# Mutating a minibinder against Arabidopsis glutathione peroxidase 3

The target was the probable mitochondrial glutathione peroxidase 3 of Arabidopsis thaliana.

Target sequence: TSKIKKFILFLGVAFVFYLYRYPSSPSTVEQSSTSIYNISVKDIEGKDVSLSKFTGKVLLIVNVASKCGLTHGNYKEMNILYAKYKTQGFEILAFPCNQFGSQEPGSNMEIKETVCNIFKAEFPIFDKIEVNGKNTCPLYNFLKEQKGGLFGDAIKWNFAKFLVDRQGNVVDRYAPTTSPLEIEKDIVKLLASA

Starting minibinder, 79 residues: SEYEEERDVPFLQKVEYFMEQNPDEVEELFELYDAAVEEGEGLEEFIEKLEEVGEMFMKLFDSKEEMKLFLKFVAKQLQ

Predicted complex (target, then binder):
Amino acid sequence: TSKIKKFILFLGVAFVFYLYRYPSSPSTVEQSSTSIYNISVKDIEGKDVSLSKFTGKVLLIVNVASKCGLTHGNYKEMNILYAKYKTQGFEILAFPCNQFGSQEPGSNMEIKETVCNIFKAEFPIFDKIEVNGKNTCPLYNFLKEQKGGLFGDAIKWNFAKFLVDRQGNVVDRYAPTTSPLEIEKDIVKLLASA
Amino acid sequence: SEYEEERDVPFLQKVEYFMEQNPDEVEELFELYDAAVEEGEGLEEFIEKLEEVGEMFMKLFDSKEEMKLFLKFVAKQLQ
């Protein structure tokens, strides 16, 4: 409506001033810290899993929730991507997280039942984690350190996505509103890289 | 061109999401705008609030490239 159109215009002005004041600056690359393959997570049964298990695969790492408006579309499209690319070395690692709107409240077993029986996911679902705050799991501390947002590294909502190449480098980060199929060309590009 | 217009839906969703999550900040911004336009005073306060709200909204973007695409979306709203 008129109010939202005016607000969009305000945002455009802010973006123009910001981009004018802060032109692209090359960032100093620091490289030599830990590898994603040195990180362990817990699977949905609570067992330790080293991410080195996924060496050589292109990884899409997603914080998920069962009761979000984005849930159905995201699982549907992740299933499409997984079916198309699993045999080419693509893996999806899904991590339940209850920090956004309390939209993943159930136990691991309830989450597993829902994901398997309702959303029909065949990719791995892991132990419920925190992605922001004092108790952020080590994987998400690493991911955020490698690919922060423009004004900070905090995860913004359910279904934020990180893309990892075959060498374990975090190459991209996508907002919750970026659907899985919108990432497909980036996945294909990484799969083609030996 | 019809394929590219589907990208505008995610941008509108970001705007709506932000307004729903930050109603007090959005309302204050409009109040300062109205005061500046109607009274000719308080422009500096409006600009400061606009920068603050803009920075908050920019946290929903992960790259400057995405921000530039948002500006194209804004331009479409102007015709």

The starting site was a largely hydrophobic helix near the target's N-terminus. The binder's four helices gathered around target Ile4, Phe7, Ile8, Phe10, Leu11 and Phe15, while binder Lys64 reached the loop beyond. All structures and effects on binding here are computed estimates, presumably reasonable but not measured.

## 1. Val15Leu/Phe61Tyr

There was reason to expect that Val15Leu/Phe61Tyr weakened binding, so the starting design remained the current lead. Binder Val15, in helix 1, had nestled among target Ile4, Phe7 and Ile8, and the binder's loop residue Phe61 against target Phe15. The variant could not be placed reliably; extra bulk or a new hydroxyl may have disturbed this nonpolar packing.

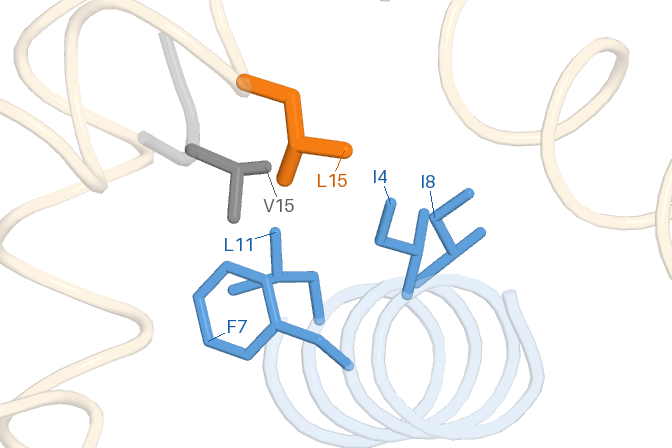
Val15Leu, with the old side chain gray, the new one orange, and target Ile4, Phe7, Ile8 and Leu11 blue. Each close-up shows one of several predicted models, with close polar atoms joined by dashes; the text goes by what most predictions agree on, which may be fewer bonds.

## 2. Phe18Ile/Phe70Ile

Once Phe18Ile/Phe70Ile was introduced, the predicted interaction weakened, and the pair was dropped. Binder Phe18 had rested on target Phe7, and binder Phe70, in helix 4, on target Leu11 and Phe15. No dependable complex emerged. Smaller, branched isoleucines perhaps could not fill the space left by the rings.

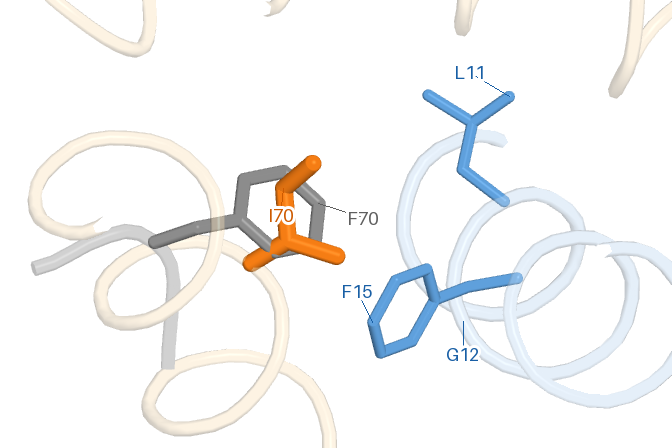
Phe70Ile beside target Leu11, Gly12 and Phe15.

## 3. Phe30Glu/Phe73Val

Given Phe30Glu/Phe73Val, the binder was expected to bind worse, and neither mutation was kept. Binder Phe30, in helix 2, had covered target Lys3, Lys6, Phe7 and Phe10, while binder Phe73 met target Ile8. The new arrangement was uncertain, but lost hydrophobic surface plausibly outweighed any attraction between glutamate and the lysines.

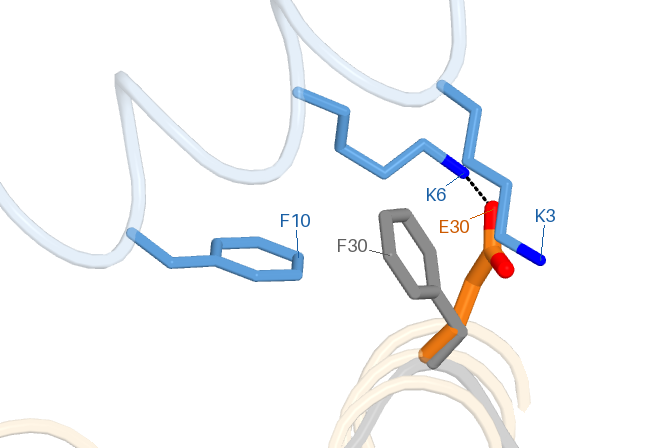
Phe30Glu near target Lys3, Lys6 and Phe10, with the old binder overlaid on the new pose.

## 4. Leu60Met/Lys64Arg

For Leu60Met/Lys64Arg, predicted affinity rose greatly, making this variant the current lead. Binder Leu60 had lacked a stable partner, whereas methionine reached target Trp157. Binder Arg64 kept lysine's hydrogen bonds to the backbone of target Tyr22 and Pro23, added one to Leu19, and lay along Pro23, Ser24 and Ser25. Arginine's several donors suit exposed backbone carbonyls.

The binder also shifted, bringing its Glu2 into a salt bridge with target Lys76 and its Tyr3 onto target Leu70 and Gly73. Neither mutation could be credited alone.

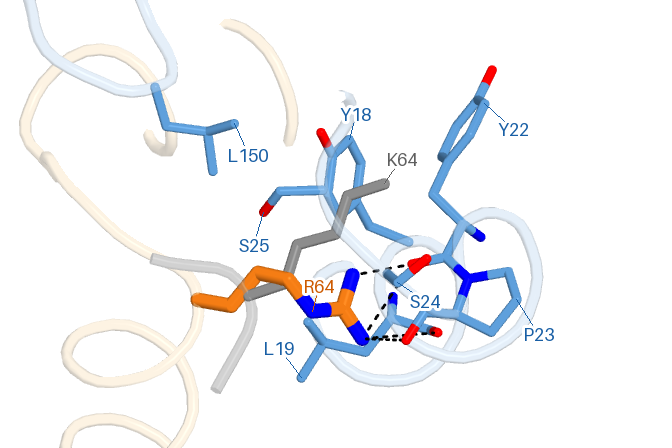
Lys64Arg with target Leu19, Tyr22, Pro23, Ser24 and Ser25.

## 5. Tyr3Asp/Phe30Pro

There was reason to expect that Tyr3Asp/Phe30Pro made binding much weaker, and it was discarded. Binder Tyr3 had sat among target Leu70, Gly73, Thr178 and Ser179, hydrogen bonding to Asn74 and the Pro176 backbone. Proline removed binder Phe30's ring from the target's N-terminal helix and may also have distorted helix 2. The variant had no trustworthy placement.

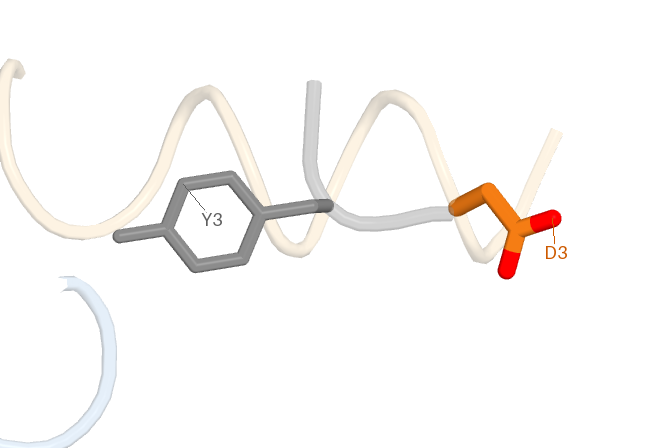
Tyr3Asp, with the old binder overlaid on the new pose and no target residue near enough to draw.

## 6. Tyr3Ser/Lys68Trp

With Tyr3Ser/Lys68Trp in place, the modelled interaction weakened, and the current lead stood. Binder Trp68 settled on target Leu19, which lysine had only grazed. However, binder Ser3 held none of tyrosine's contacts, and the salt bridge to target Lys76 disappeared. Serine was probably too short to span the tyrosine's site.

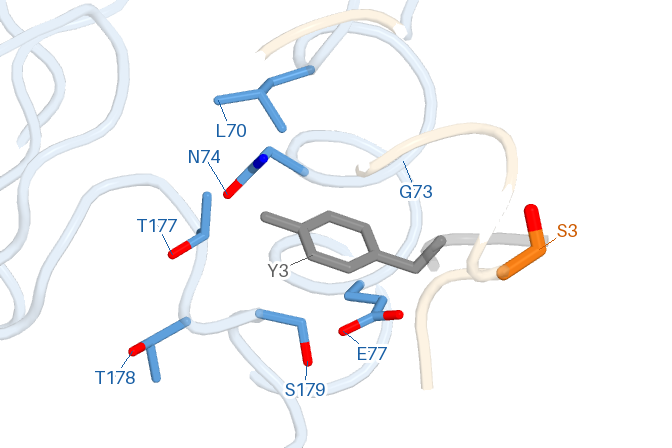
Tyr3Ser with target Leu70, Gly73, Asn74, Thr178 and Ser179.

## 7. Phe11Thr/Glu27Gln

A binder carrying Phe11Thr/Glu27Gln was predicted to bind far worse and was set aside. Binder Phe11 had leaned on target Thr177, which threonine no longer did; position 27 had no lasting contact before or after. Binder Glu2 and Tyr3 also lost partners, suggesting that the ring had helped seat helix 1, though it was not tested alone.

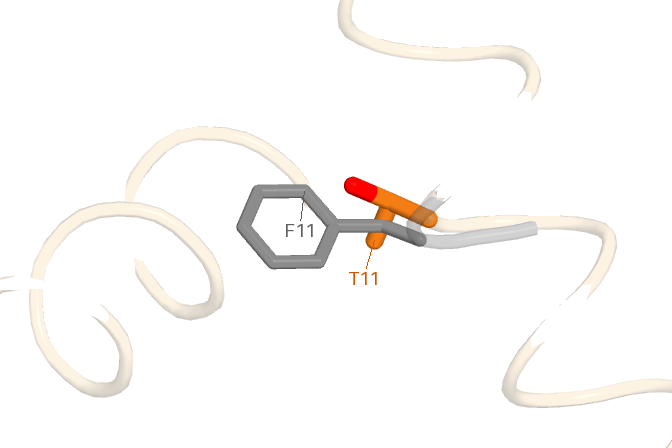
Phe11Thr, with the old binder superimposed on the new pose and no target residue within drawing range.

## 8. Pro10Met/Met58Ala

The affinity prediction for Pro10Met/Met58Ala showed a large improvement, and it became the current lead. Binder Pro10 had touched only target Leu70; methionine also reached Cys68 and Trp157. In helix 3, binder Ala58 gave up target Ala14 and Tyr18 but retained Phe15 and Phe151, while binder Glu55 took up target Tyr18. A more regular helix 1, a closer fit of helix 3, or both might explain the gain.

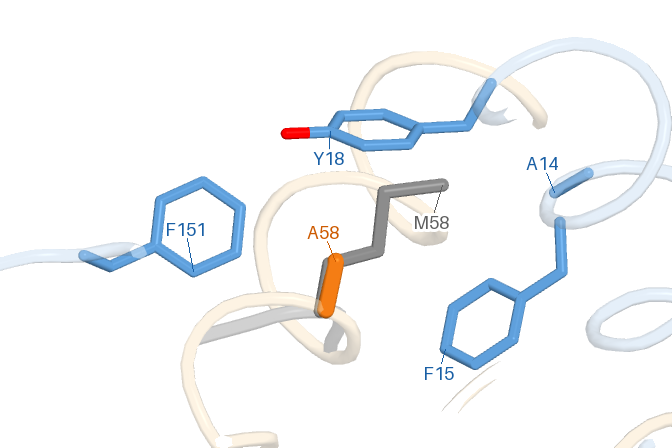
Met58Ala with target Ala14, Phe15, Tyr18 and Phe151.

## 9. Leu12Glu/Val74Ala

There were grounds to expect that Leu12Glu/Val74Ala made binding slightly stronger, and both mutations joined the current lead. Binder Glu12 touched target Ile4 as leucine had. Binder Ala74 merely brushed target Ile8 and Gly12, where valine had packed, while binder Gln77 gained target Leu9. These contacts did not clearly explain the small advantage.

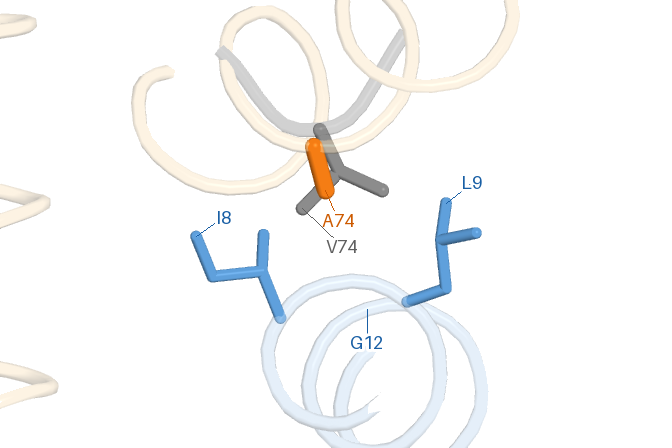
Val74Ala facing target Ile8, Leu9 and Gly12.

## 10. Met60Leu/Asp62Glu

Once Met60Leu/Asp62Glu was introduced, the predicted interaction persisted at about the same strength, so the current lead stayed. Binder Leu60 lost target Trp157. In the binder's loop, Glu62 kept aspartate's salt bridge to target Arg173 and gained Ala175, but lost the bridge to Lys156 and a backbone hydrogen bond to Leu150. This region appeared to tolerate some rearrangement.

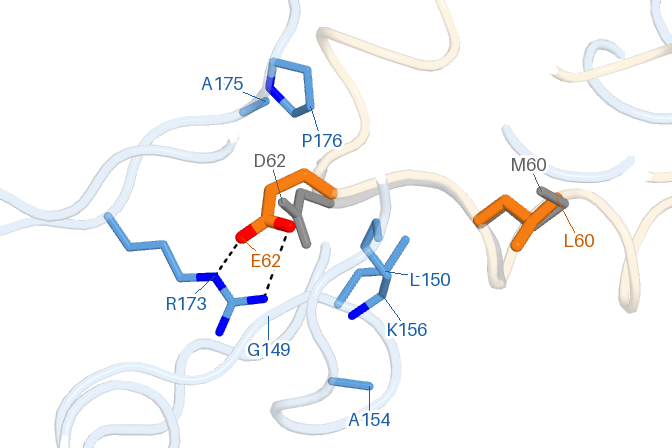
Met60Leu/Asp62Glu with target Leu150, Lys156, Arg173 and Ala175.

## 11. Met19Arg/Leu29Met

Given Met19Arg/Leu29Met, the binder was expected to bind much as before, and the pair was not adopted. Binder Arg19 kept target Phe7 and added Ile4, although neighbouring binder residues lost that isoleucine. Binder Met29 covered target Phe7 and Phe10 just as leucine had. Both replacements presumably offered enough hydrocarbon to these rings.

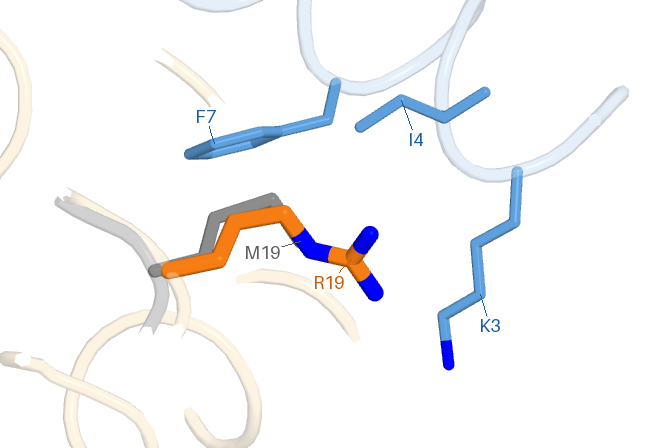
Met19Arg beside target Lys3, Ile4 and Phe7.

## 12. Val9Lys/Ala74Val

There was reason to expect that Val9Lys/Ala74Val weakened binding, and it was dropped. Binder Val9 had lain against target Gly69, which lysine hardly reached. Restored binder Val74 pressed on target Ile8, Leu9 and Gly12, while binder Gln77 lost target Ile8. Glycine allows close approach, so either larger side chain might have fitted less well.

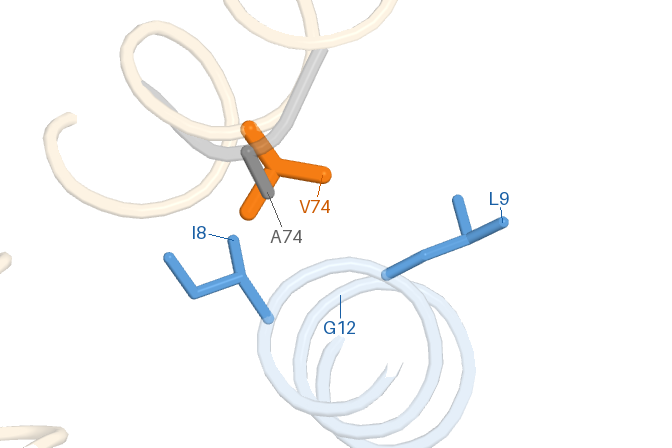
Ala74Val facing target Ile8, Leu9 and Gly12.

## 13. Val9Glu/Met67Ile

After Val9Glu/Met67Ile was introduced, the computed interaction weakened, and neither mutation was retained. Binder Glu9 still met target Gly69, and binder Ile67 kept methionine's partners, target Phe15, Tyr18 and Leu19. These contacts left the decline unexplained. Charge at position 9 was a possible cause shared with the previous variant.

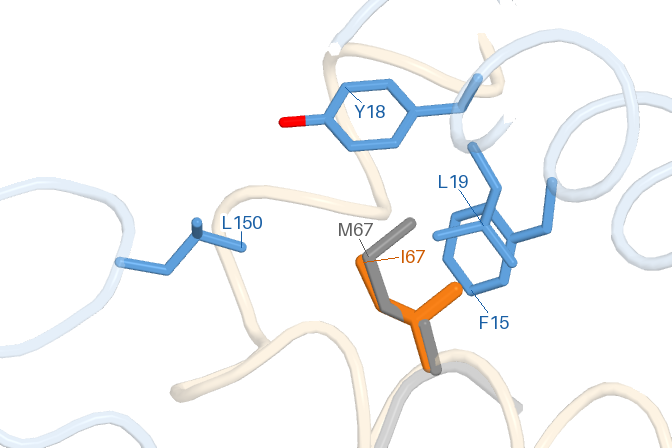
Met67Ile with target Phe15, Tyr18, Leu19 and Leu150.

## 14. Lys14Tyr/Gln77Glu

With Lys14Tyr/Gln77Glu, the binder was predicted to bind far worse, leaving the current lead in place. Binder Tyr14 stayed on target Trp157, and binder Glu77 added target Lys5 to Ile8 and Leu9. Elsewhere, binder Glu6 lost its hydrogen bond to target His72, and binder Met10 left target Cys68. The bulky ring may have displaced helix 1, though the contacts changed little for so large a decline.

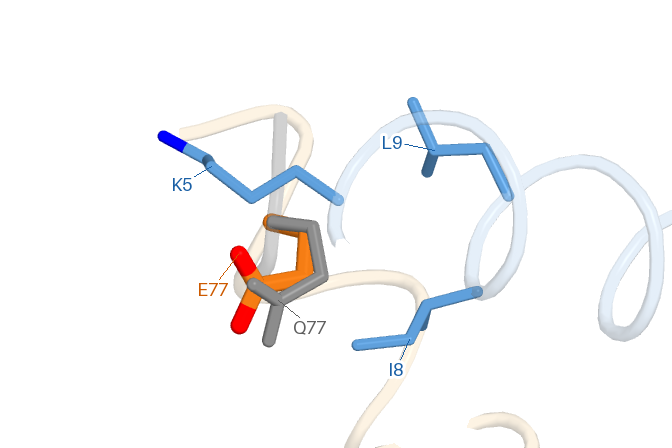
Gln77Glu beside target Lys5, Ile8 and Leu9.

## 15. Lys59Trp/Gln77Asp

Predicted affinity for Lys59Trp/Gln77Asp showed no real departure from the current lead, which was kept. Binder Trp59 rested on target Phe151, as lysine had. Binder Asp77 kept target Leu9 and traded Ile8 for a salt bridge with Lys5. Tolerance of an acid here hinted that Lys14Tyr had driven the previous decline, without proving it.

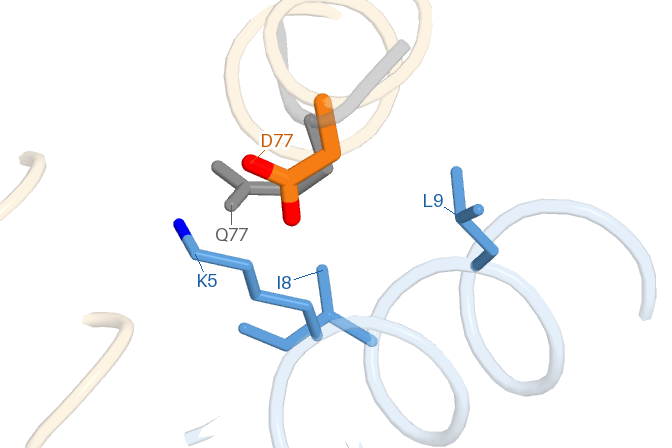
Gln77Asp beside target Lys5, Ile8 and Leu9.

## 16. Gln13Thr/Glu55Phe

For Gln13Thr/Glu55Phe, predicted affinity fell below that of the current lead, and the pair was discarded. Binder Gln13 had touched target Cys68 and hydrogen bonded to Gln103 and the backbone of Lys67 and Gly69. The shorter threonine lost these bonds. Binder Phe55 kept target Tyr18 and added Phe151, apparently without making up the loss.

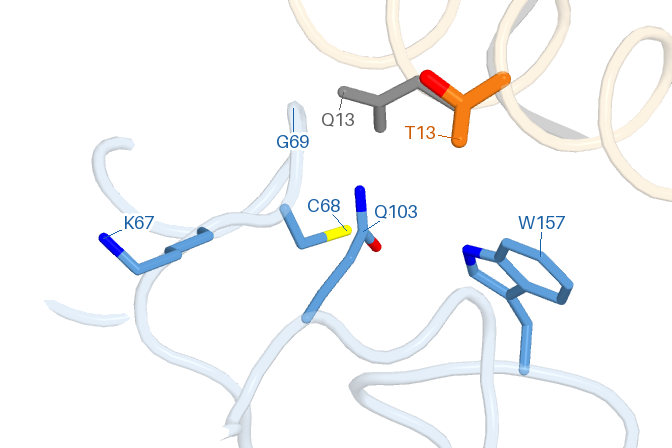
Gln13Thr with target Lys67, Cys68, Gly69, Gln103 and Trp157.

## The resulting design

The best design was variant 9, carrying Pro10Met/Leu12Glu/Met58Ala/Leu60Met/Lys64Arg/Val74Ala. It was predicted to bind far better than the start, through a confidently modelled interface.

Final sequence: SEYEEERDVMFEQKVEYFMEQNPDEVEELFELYDAAVEEGEGLEEFIEKLEEVGEMFAKMFDSREEMKLFLKFAAKQLQ

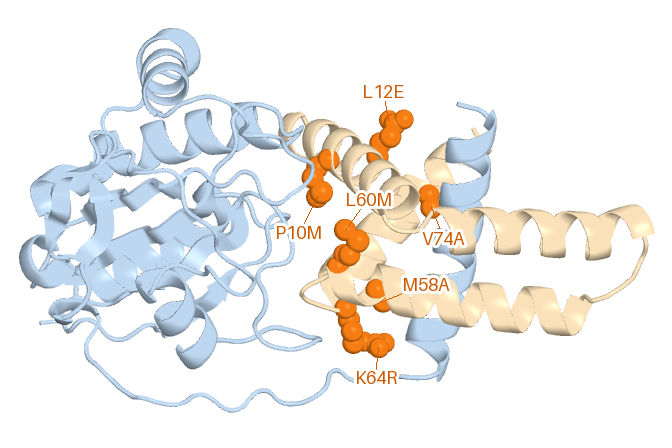
The final complex, with the target pale blue, the binder pale orange and the mutated side chains as orange spheres.

## What this target wants from a binder

The predictions favored a hydrophobic grip on the target's N-terminal helix, involving binder Val15, Phe18, Phe30, Phe61, Met67, Phe70 and Phe73. Alanines at 58 and 74, and Arg64 bonding to the target's loop backbone, accompanied gains.

They also favored a second contact area around target Leu70, Trp157 and Thr177. There the preferred binder had aromatic rings at 3 and 11, valine at 9, methionine at 10, lysine at 14, and a glutamine long enough to hydrogen bond at 13. Binder positions 19, 29, 59, 60, 62 and 77 allowed some variation.

The predictions argued against shrinking the interface aromatics, placing proline at 10 or 30, charging position 9, shortening 13 or putting a ring at 14. Because mutations came in pairs, each single-position preference remains an inference.